The target is a glutathione transferase from Rhabditida.

Target sequence (its residues carry no prefix): MPSYQLIYWDARALAEVSRQLFVLSETPFEDIRITRDQWLKKYKEDSPLGKIPILIIDGKKLAQSHAIARYLARKFG

Starting antibody Fv (heavy-chain residues marked H:, light-chain residues L:, each chain numbered sequentially): VH: QVQLQQPGAELVRPGASVKLSCKASGYISDASLANWFKQRPDQGLEWIGRIFMFFDLAHYNQKFKDKAILTVDRSSSTAYMQLSSLTSEDSAVYYCTRLRLFVPGGEITEYWGQGTSVTVSS VL: DVVMTQTPLSLPVSLGDQASISCRSSQTFSKSYLGVFAHWYLQKPGQSPKLLIYKASNRDSGVPDRFSGSGSGTDFTLKISRVEAEDLGVYFCSQLSLRSYTFGGGTKLEIK

Here is the predicted structure of the unmutated complex.
């Protein structure tokens, strides 16, 4: 089983569909909800496109909310 | 309050197709999922499939894979189901729903349409 | 596919009685994923189903506290502490997952 980390705000918005997909597929994941301070100090510099959400799969990063959600829907569907 | 509007009845001939609509009358997030069910008096509720309003991608019950096609129009908040090659076995009430599952708490918000009665008659 | 098996199929009661409805799932889920199944619905005559209980034991908004759900693993129970006339109808248990949304066969709660 791959490790999954989904990184976004503590908000539903662009991560909501992806979070639903993890729960509906019963796939364990880390639901990492960051603050703006954590984003600026830690996550933004290391992000693929300077934006969240980010999905990390066994250390490899996937960006953009539509791409993440579509990837999960196909992988778990 | 949110309501899902479905046509009340459809009378169709064997072999024809029908396209059923399900329109939300109030705000429902694009993160919601539209589900479709078939209910016959002697068989309870059967899930036909689900479509994500957000990116127009559907998952089907295998039984209905060659019977139903699910689509959405996000601009009008409308889900559609087309049923093809109709037979008397397709006569039923068809419900649509809109569902959100909230994470991490697992709370569900779900709206049900009143159903469309489809009658397939020679 | 997950099969949800309900008992009884018919439950005759007098108003004010306690009622108990059982549901068994063909698949075991861990406690952390109960949020995707073990839901209960009521369908009154001429109406669509209405969610009562989600995640085995959580009442939906506006559902009276005389309704309670319990269970884990494969076995789930809905109880009504004192049946009222508005509670009559067909009760369904269900499970929700990415690939399925399955309902039990239903239990008709009716006046004996």
């Amino acid at each position: 089983m791959p490790s999954y980390q989904l990184i976004y705000w503590d908000a539903r918005a662009l991560a909501e569909v992806s979070r639903q997909l993890f729960v509906l597929s019963e796939t364990p994941f880390e639901d990492i909800r960051i603050t703006r301070d954590q984003w600026l100090k830690k996550y933004k510099e290391d992000s693929p496109l300077g934006k969240i959400p980010i999905l990390i799969i066994d250390g490899k990063k996937l960006a953009q909310s539509h791409a993440i959600a579509r990837y999960l829907a196909r992988k778990f569907g | 309050q949110v309501q899902l509007q479905q046509p009340g009845a459809e009378l169709v001939r064997p072999g024809a197709s029908v396209k059923l609509s399900c329109k939300a009358s109030g705000y429902i997030s694009d993160a919601s999922l539209a589900n479709w069910f078939k209910q016959r008096p002697d068989q309870g509720l059967e899930w036909i499939g689900r479509i994500f309003m957000f990116f127009d991608l559907a998952h089907y019950n295998q039984k209905f894979k060659d019977k139903a096609i699910l689509t959405v129009d996000r601009s009008s908040s409308t889900a559609y189901m087309q049923l093809s090659s109709l037979t008397s076995e397709d006569s039923a009430v068809y419900y649509c729903t809109r569902l959100r599952l909230f994470v991490p708490g697992g709370e569900i918000t779900e709206y049900w349409g009143q159903g469309t009665s489809v009658t397939v008659s020679s | 596919d997950v099969v949800m098996t309900q008992t009884p199929l018919s439950l005759p009661v007098s108003l004010g009685d306690q009622a108990s409805i059982s549901c068994r799932s063909s698949q075991t889920f861990s406690k952390s994923y109960l949020g995707v199944f073990a839901h209960w619905y009521l369908q009154k005559p001429g109406q669509s189903p209405k969610l009562l209980i989600y995640k085995a034991s959580n009442r939906d908004s506006g559902v009276p506290d005389r309704f309670s759900g319990s269970g884990s693993g494969t076995d789930f129970t809905l109880k009504i502490s004192r049946v009222e006339a508005e509670d009559l109808g067909v009760y369904f248990c269900s499970q929700l997952s990415l690939r399925s949304y399955t309902f039990g066969g239903g239990t008709k709660l009716e006046i004996k």

Every structure and outcome here comes from computational prediction of the interface, and none is measured.

## Mutant 1: H:F54→Y

Q: Is the H:F54→Y mutant predicted to hold onto the target as well as the starting design?

A: Yes, about as well. In CDR-H2, the phenylalanine rests against the target's H66. Tyrosine keeps that contact and adds V17, but its hydroxyl shows no hydrogen bond, so the shared ring probably does the work. The starting design remains the baseline, the best design so far, on which each mutant is built.

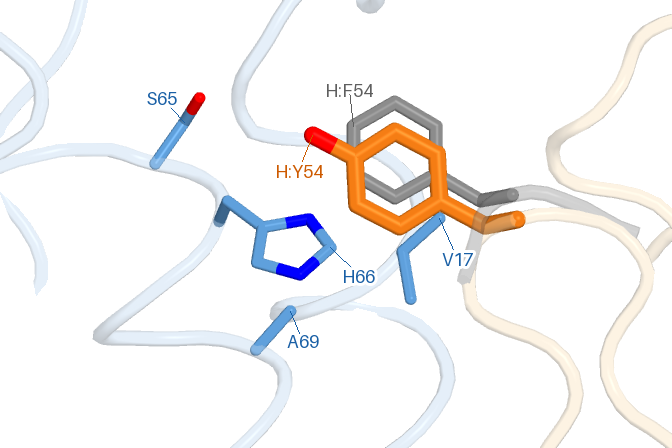
H:F54→Y beside V17, S65, H66 and A69, with the old side chain gray, the new one orange and target residues blue. Only one of the repeated predictions is pictured each time, with dashes for its possible hydrogen bonds; a bond that most other predictions lack is treated as absent in the text.

## Mutant 2: L:V36→S

Q: Does L:V36→S reduce predicted binding?

A: No, binding holds. This CDR-L1 valine lies against E26, which the smaller serine only grazes. The backbones of L:L34 and L:G35 gain hydrogen bonds to E26, while H:H59 loses its bond to A73. The changes may roughly cancel, and the baseline stays.

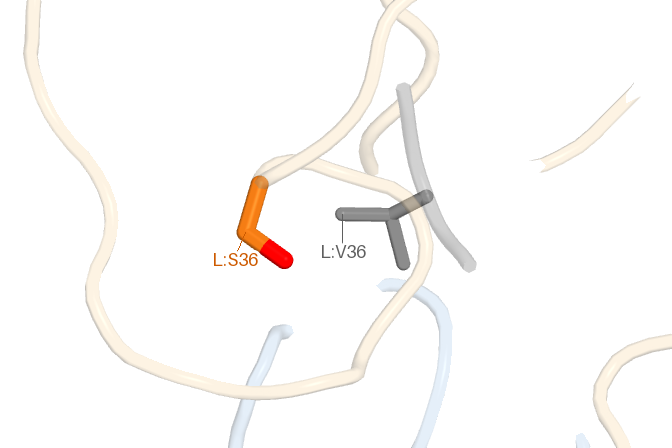
L:V36→S, with the old binder laid onto the new pose and no target residue close enough to draw.

## Mutant 3: H:L99→F and L:S97→L

Q: Does modelled binding survive H:L99→F and L:S97→L intact?

A: Yes, essentially intact. In CDR-H3, position 99 trades a glancing contact with Q20 for one with L24. In CDR-L3, the serine skims L24, whereas leucine reaches E26. But L:V36 loses E26 and L:Y33 loses P28, so the added bulk seems mostly to redistribute contact. Neither swap is kept.

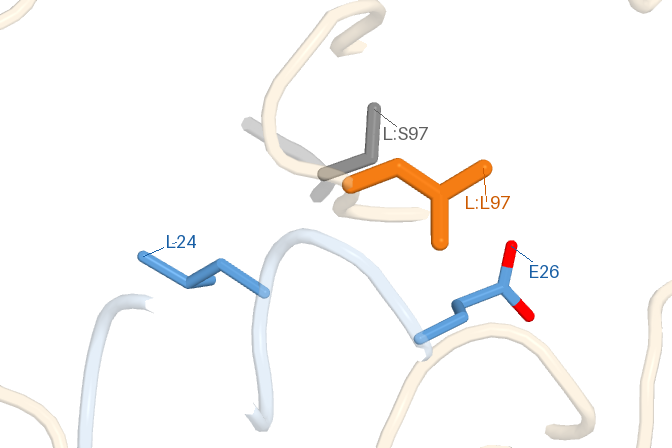
L:S97→L with the target's L24 and E26.

## Mutant 4: H:L57→G

Q: I'm curious: is H:L57→G expected to bind the target more firmly than the baseline does?

A: No, about as firmly. The CDR-H2 leucine touches A73, and glycine makes no lasting contact. Nearby, H:F54 gains S65, A69 and a backbone hydrogen bond to H66. Either the leucine contributes little or its neighbour compensates. The baseline is unchanged.

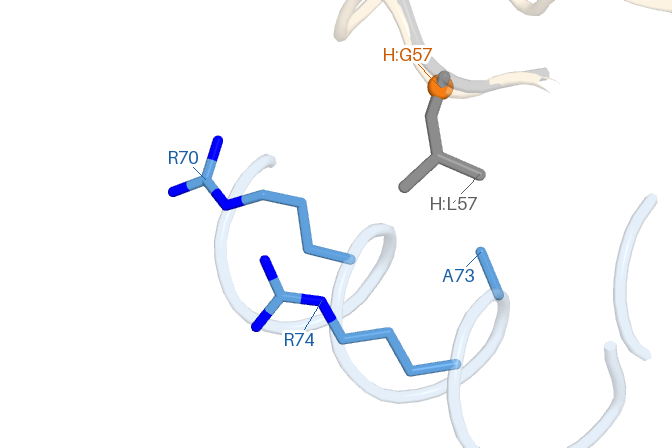
H:L57→G with the target's R70, A73 and R74.

## Mutant 5: H:L33→K and H:F102→Y

Q: How does predicted binding shift, if at all, with H:L33→K and H:F102→Y?

A: It shifts sharply downward. In the baseline, H:L33 of CDR-H1 brushes Q20 and L24, and H:F102 of CDR-H3 lies against R12. The mutant cannot be placed reliably on the target, so its contacts are unknown. A charged lysine near greasy L24 could be costly, but the pair cannot prove that. Both swaps are dropped.

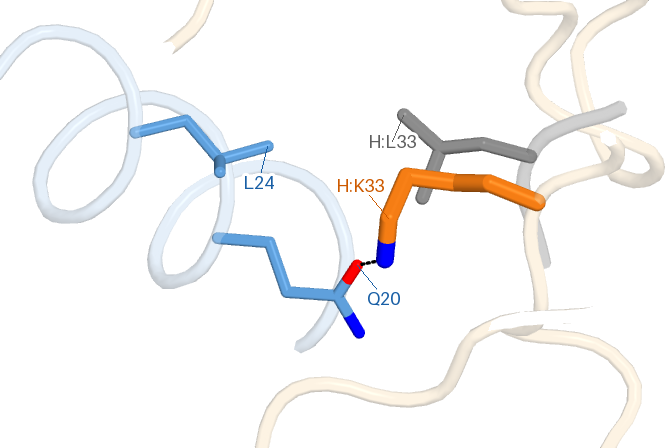
H:L33→K with the target's Q20 and L24.

## Mutant 6: H:F102→Y and H:P104→G

Q: With H:F102→Y and H:P104→G, is the antibody predicted to hold on as well as before?

A: No, it holds on less well. The baseline's H:F102 meets R12, and H:P104 only just reaches R33. The mutant's position on the target is uncertain. Replacing rigid proline with flexible glycine may loosen CDR-H3, though the tyrosine could also matter. The baseline stands.

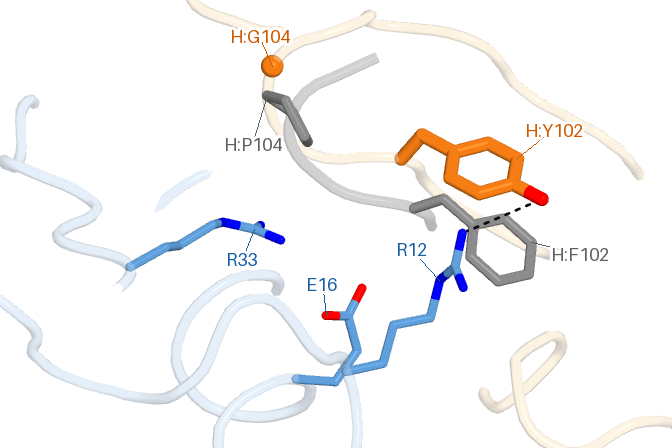
H:F102→Y and H:P104→G with the target's R12, E16 and R33.

## Mutant 7: H:R100→Y and H:F102→Y

Q: Do H:R100→Y and H:F102→Y together reduce computed binding?

A: No, binding holds. H:R100 forms a salt bridge with E16 but also sits near the positive R12. Tyrosine gives up both the attraction and the repulsion, and lies against both residues. H:Y102 keeps the R12 contact. Its tolerance here hints that the partner swaps caused the previous two drops. The baseline stays.

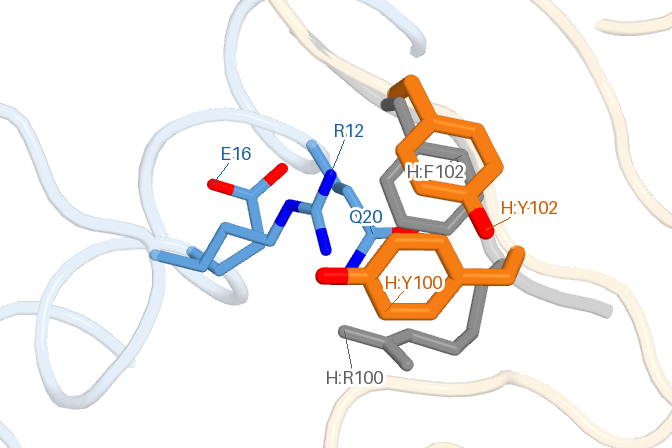
H:R100→Y and H:F102→Y with the target's R12, E16 and Q20.

## Mutant 8: H:H59→N and L:L96→T

Q: Does predicted binding come through H:H59→N and L:L96→T intact?

A: No, it weakens. H:H59 in CDR-H2 hydrogen-bonds to the backbone of A73 and touches G77, while L:L96 in CDR-L3 meets L24. The mutant has no dependable placement. Asparagine may be too short for that bond, or threonine too small and polar for L24. Neither is carried forward.

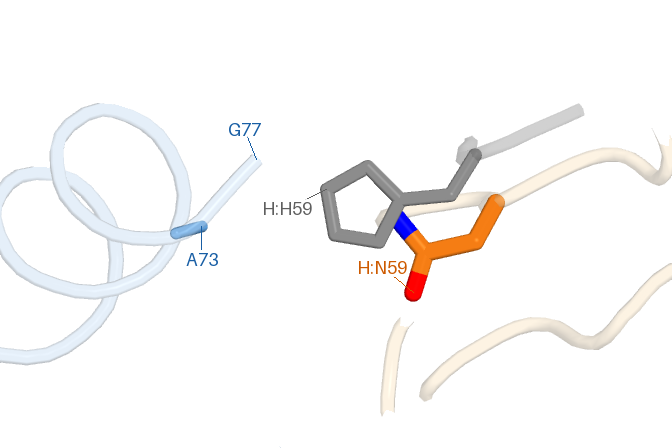
H:H59→N with the target's A73 and G77.

## Mutant 9: H:L57→F

Q: Does H:L57→F leave the target more firmly bound than the baseline does, in the model?

A: Yes, more firmly. Leucine reaches only A73, while phenylalanine extends along the helix to R74, and H:F54 gains A69. A flat ring suits the long side chain of an arginine. That extra reach could explain why phenylalanine helps where leucine does no better than glycine. This mutant becomes the baseline.

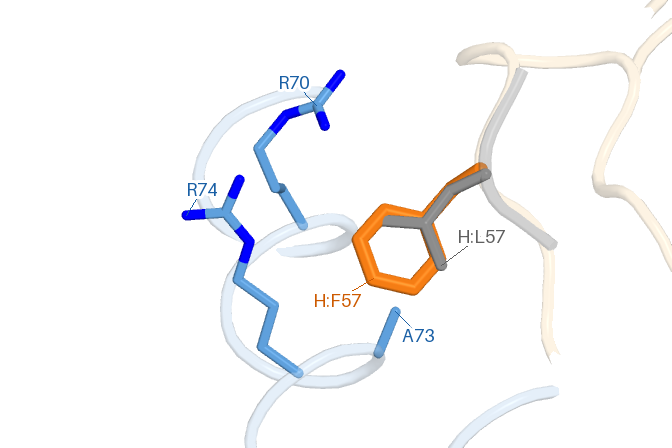
H:L57→F with the target's R70, A73 and R74.

## Mutant 10: L:S30→H and L:S32→R

Q: Which way, if any, do L:S30→H and L:S32→R move predicted binding?

A: Upward. Neither CDR-L1 position touches the target consistently, before or after, so the contacts do not explain the gain. A changed loop shape or a longer-range attraction to E26 is possible. Both swaps join the baseline, with no way to divide the credit.

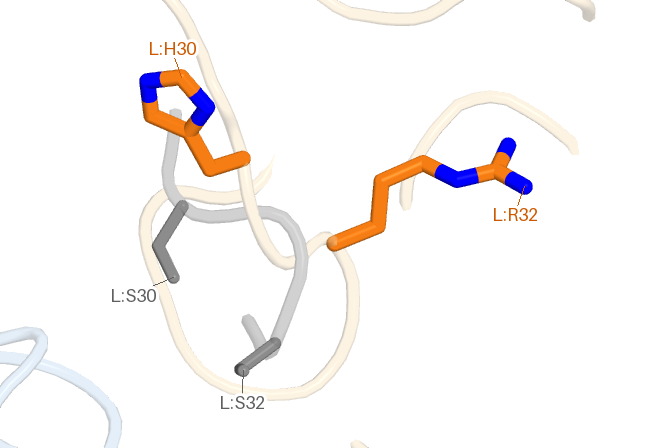
L:S30→H and L:S32→R, with the old binder laid onto the new pose and no target residue near enough to show.

## Mutant 11: H:L101→R and L:L34→M

Q: Is the mutant with H:L101→R and L:L34→M expected to hold on as well as the baseline?

A: No, far less well. H:L101 in CDR-H3 nestles against Q20, V23 and L24, and its backbone hydrogen-bonds to Q20. L:L34 in CDR-L1 only skims V23 and E26. The mutant settles into no trustworthy pose. A long, charged arginine on that largely hydrophobic patch is the likelier cause, though it is not tested alone. Both swaps are discarded.

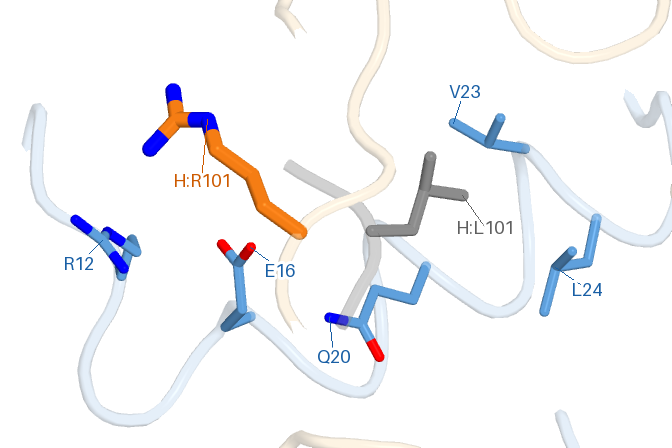
H:L101→R with the target's R12, E16, Q20, V23 and L24.

## Mutant 12: H:R100→Y

Q: Does H:R100→Y on its own reduce modelled binding?

A: No, binding holds. Tyrosine lies against E16, replacing the salt bridge and removing the like charge near R12. H:V103 gains contact with Q20 and a backbone hydrogen bond to E16, and H:F54 reaches L14. The salt bridge appears replaceable, perhaps because R12 offsets its benefit. The baseline keeps arginine.

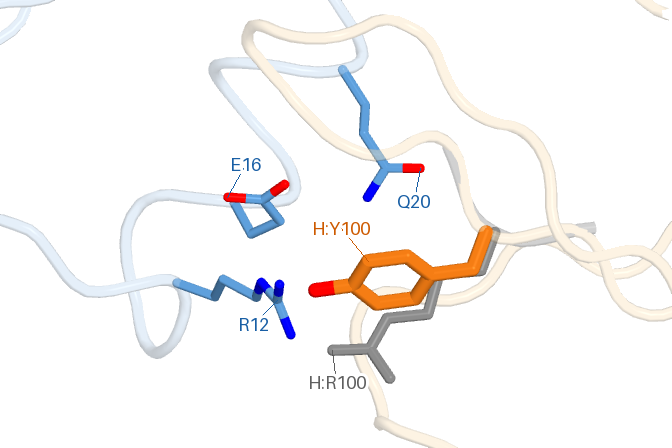
H:R100→Y with the target's R12, E16 and Q20.

## Mutant 13: H:F57→A and H:L101→M

Q: Is binding predicted to survive H:F57→A and H:L101→M intact?

A: No, it weakens greatly. In the baseline, H:F57 spans R70, A73 and R74, and H:L101 covers Q20, V23 and L24. The model cannot position the mutant with confidence. Alanine removes the ring, and methionine replaces a branched side chain with a longer, floppier one. Either or both could be responsible, and neither is kept.

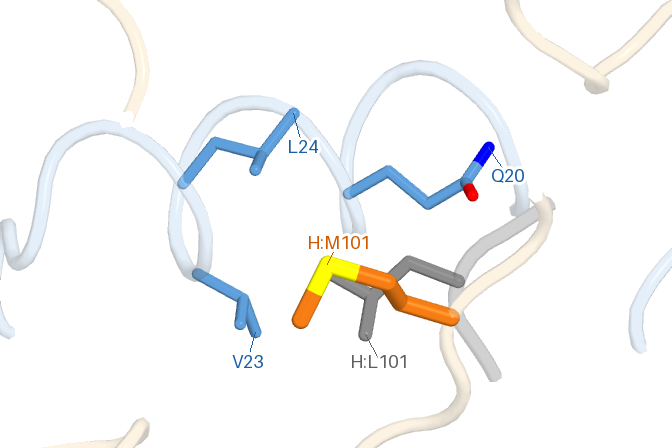
H:L101→M with the target's Q20, V23 and L24.

## Mutant 14: H:F57→L

Q: I'm curious whether H:F57→L is predicted to grip the target more firmly than the baseline. Is it?

A: No, less firmly. Restoring leucine keeps A73 but gives up R70 and R74, and L:R99 loses its hydrogen bond to the backbone of F76. This mirrors mutant 9 and supports the idea that the ring's reach to the arginines matters. Phenylalanine stays.

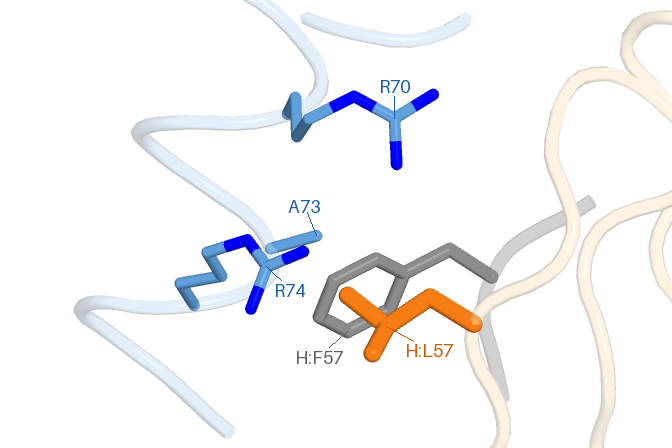
H:F57→L with the target's R70, A73 and R74.

## Mutant 15: L:L34→Y

Q: How does computed binding shift, if at all, with L:L34→Y?

A: It shifts upward. Leucine only grazes V23 and E26. Tyrosine settles against V23, E26, T27 and F29, and hydrogen-bonds to the backbones of T27 and F29, while L:Y33 gains P28. A long ring with a polar tip seems well suited to this loop, whose backbone offers bonding partners. This is the new baseline.

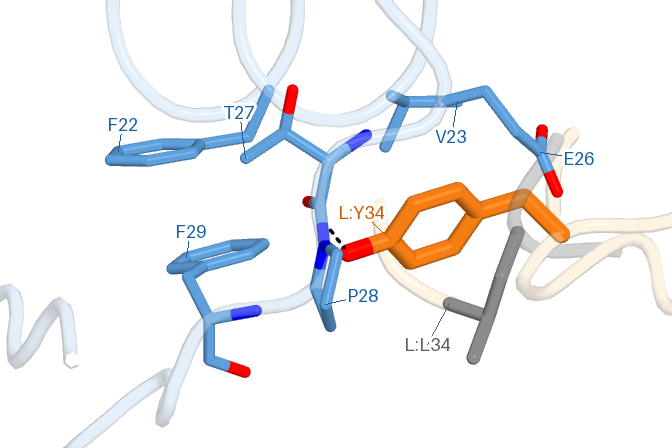
L:L34→Y with the target's F22, V23, E26, T27, P28 and F29.

## Mutant 16: H:L101→F

Q: Does the H:L101→F mutant still hold onto the target as well in the prediction?

A: No, it holds on far less well. Phenylalanine keeps Q20, L24 and the backbone hydrogen bond, but loses V23. Elsewhere, H:F52 loses V17 and L:L98 loses L21. The ring may be too bulky, nudging the antibody off this helix. Together with the arginine and methionine mutants, this suggests that leucine's shape matters as well as its hydrophobicity. The baseline stands.

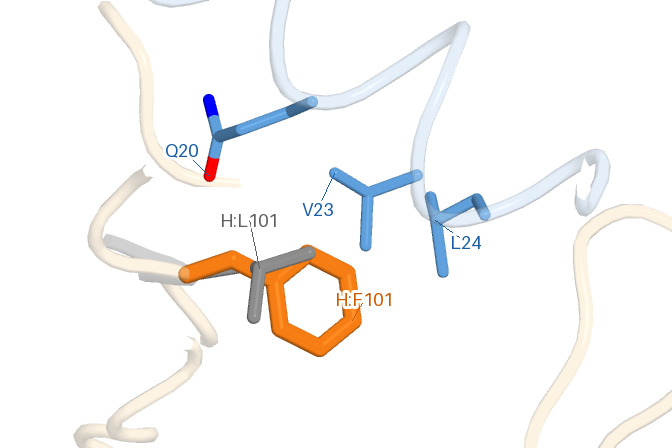
H:L101→F with the target's Q20, V23 and L24.

## Mutant 17: H:F102→H and L:L98→M

Q: Do H:F102→H and L:L98→M reduce predicted binding?

A: Yes, they reduce it. Histidine hydrogen-bonds to R12, where phenylalanine lay against it. In CDR-L3, methionine keeps the leucine's contacts with L21, L24, S25 and F76 and its backbone bond to L24. However, H:L101 slips from Q20 and V23, and H:F52 from V17. Those losses may outweigh the new bond, though neither swap can be singled out. Both are dropped.

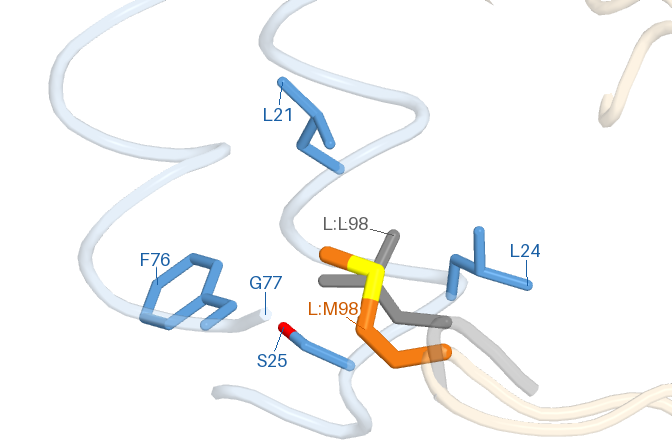
L:L98→M with the target's L21, L24, S25, F76 and G77.

## Mutant 18: H:F102→I and L:S97→K

Q: Does modelled binding stay intact with H:F102→I and L:S97→K?

A: No, it weakens. Isoleucine still touches R12 but offers it no aromatic face. Lysine, like the serine, skims L24, and it brushes E26 without forming a salt bridge. H:H59 also loses its close fit against A73 and G77. The cause could lie with either swap, and neither is kept.

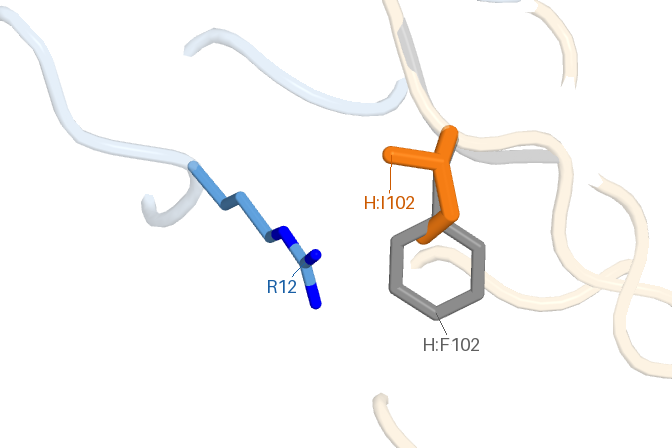
H:F102→I with the target's R12.

## The final design

The best design overall is mutant 15, carrying H:L57→F, L:S30→H, L:S32→R and L:L34→Y. It is predicted to bind far better than the starting antibody, with moderate confidence in the modelled interface. In this model, L:R32 does touch E26.

Final sequences: VH: QVQLQQPGAELVRPGASVKLSCKASGYISDASLANWFKQRPDQGLEWIGRIFMFFDFAHYNQKFKDKAILTVDRSSSTAYMQLSSLTSEDSAVYYCTRLRLFVPGGEITEYWGQGTSVTVSS VL: DVVMTQTPLSLPVSLGDQASISCRSSQTFHKRYYGVFAHWYLQKPGQSPKLLIYKASNRDSGVPDRFSGSGSGTDFTLKISRVEAEDLGVYFCSQLSLRSYTFGGGTKLEIK

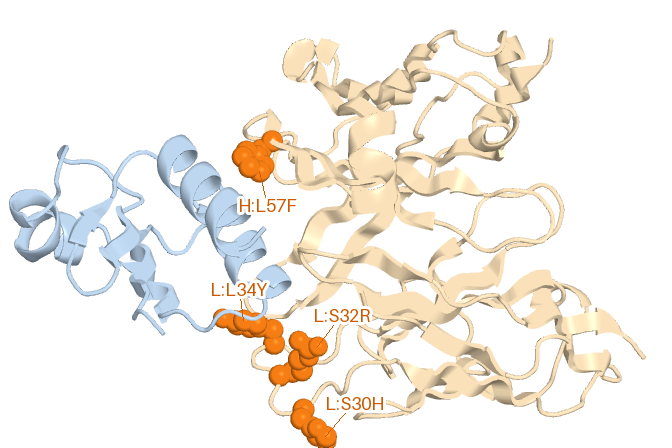
The whole final complex, with the target pale blue, the binder pale orange and the side chains that differ from the start as orange spheres.

## What this target wants

The predictions favor leucines against the helix running from E16 to S25. H:L101 covers Q20, V23 and L24, and is the clearest position to leave alone. L:L96 and L:L98 also gather around L24, though neither is tested by itself.

On the helix from S65 to F76, they favor aromatic rings. H:F54 and H:F55 lie around H66 and A69, and phenylalanine at H:57 reaches R70 and R74 where leucine falls short. H:H59 adds a hydrogen bond to the backbone of A73.

The loop from E26 to F29 favors tyrosine at L:34, which combines surface contact with hydrogen bonds to the target's backbone. The nearby L:H30 and L:R32 help as a pair, for unclear reasons. Beside R12 and E16, H:100 accepts arginine or tyrosine, and phenylalanine or tyrosine looks safest at H:102.

The predictions argue against a ring at H:101 and against shrinking H:F57. More tentatively, since the evidence comes from paired swaps, they discourage arginine or methionine at H:101, lysine at H:33, glycine at H:104, and smaller polar residues at H:59 and L:96.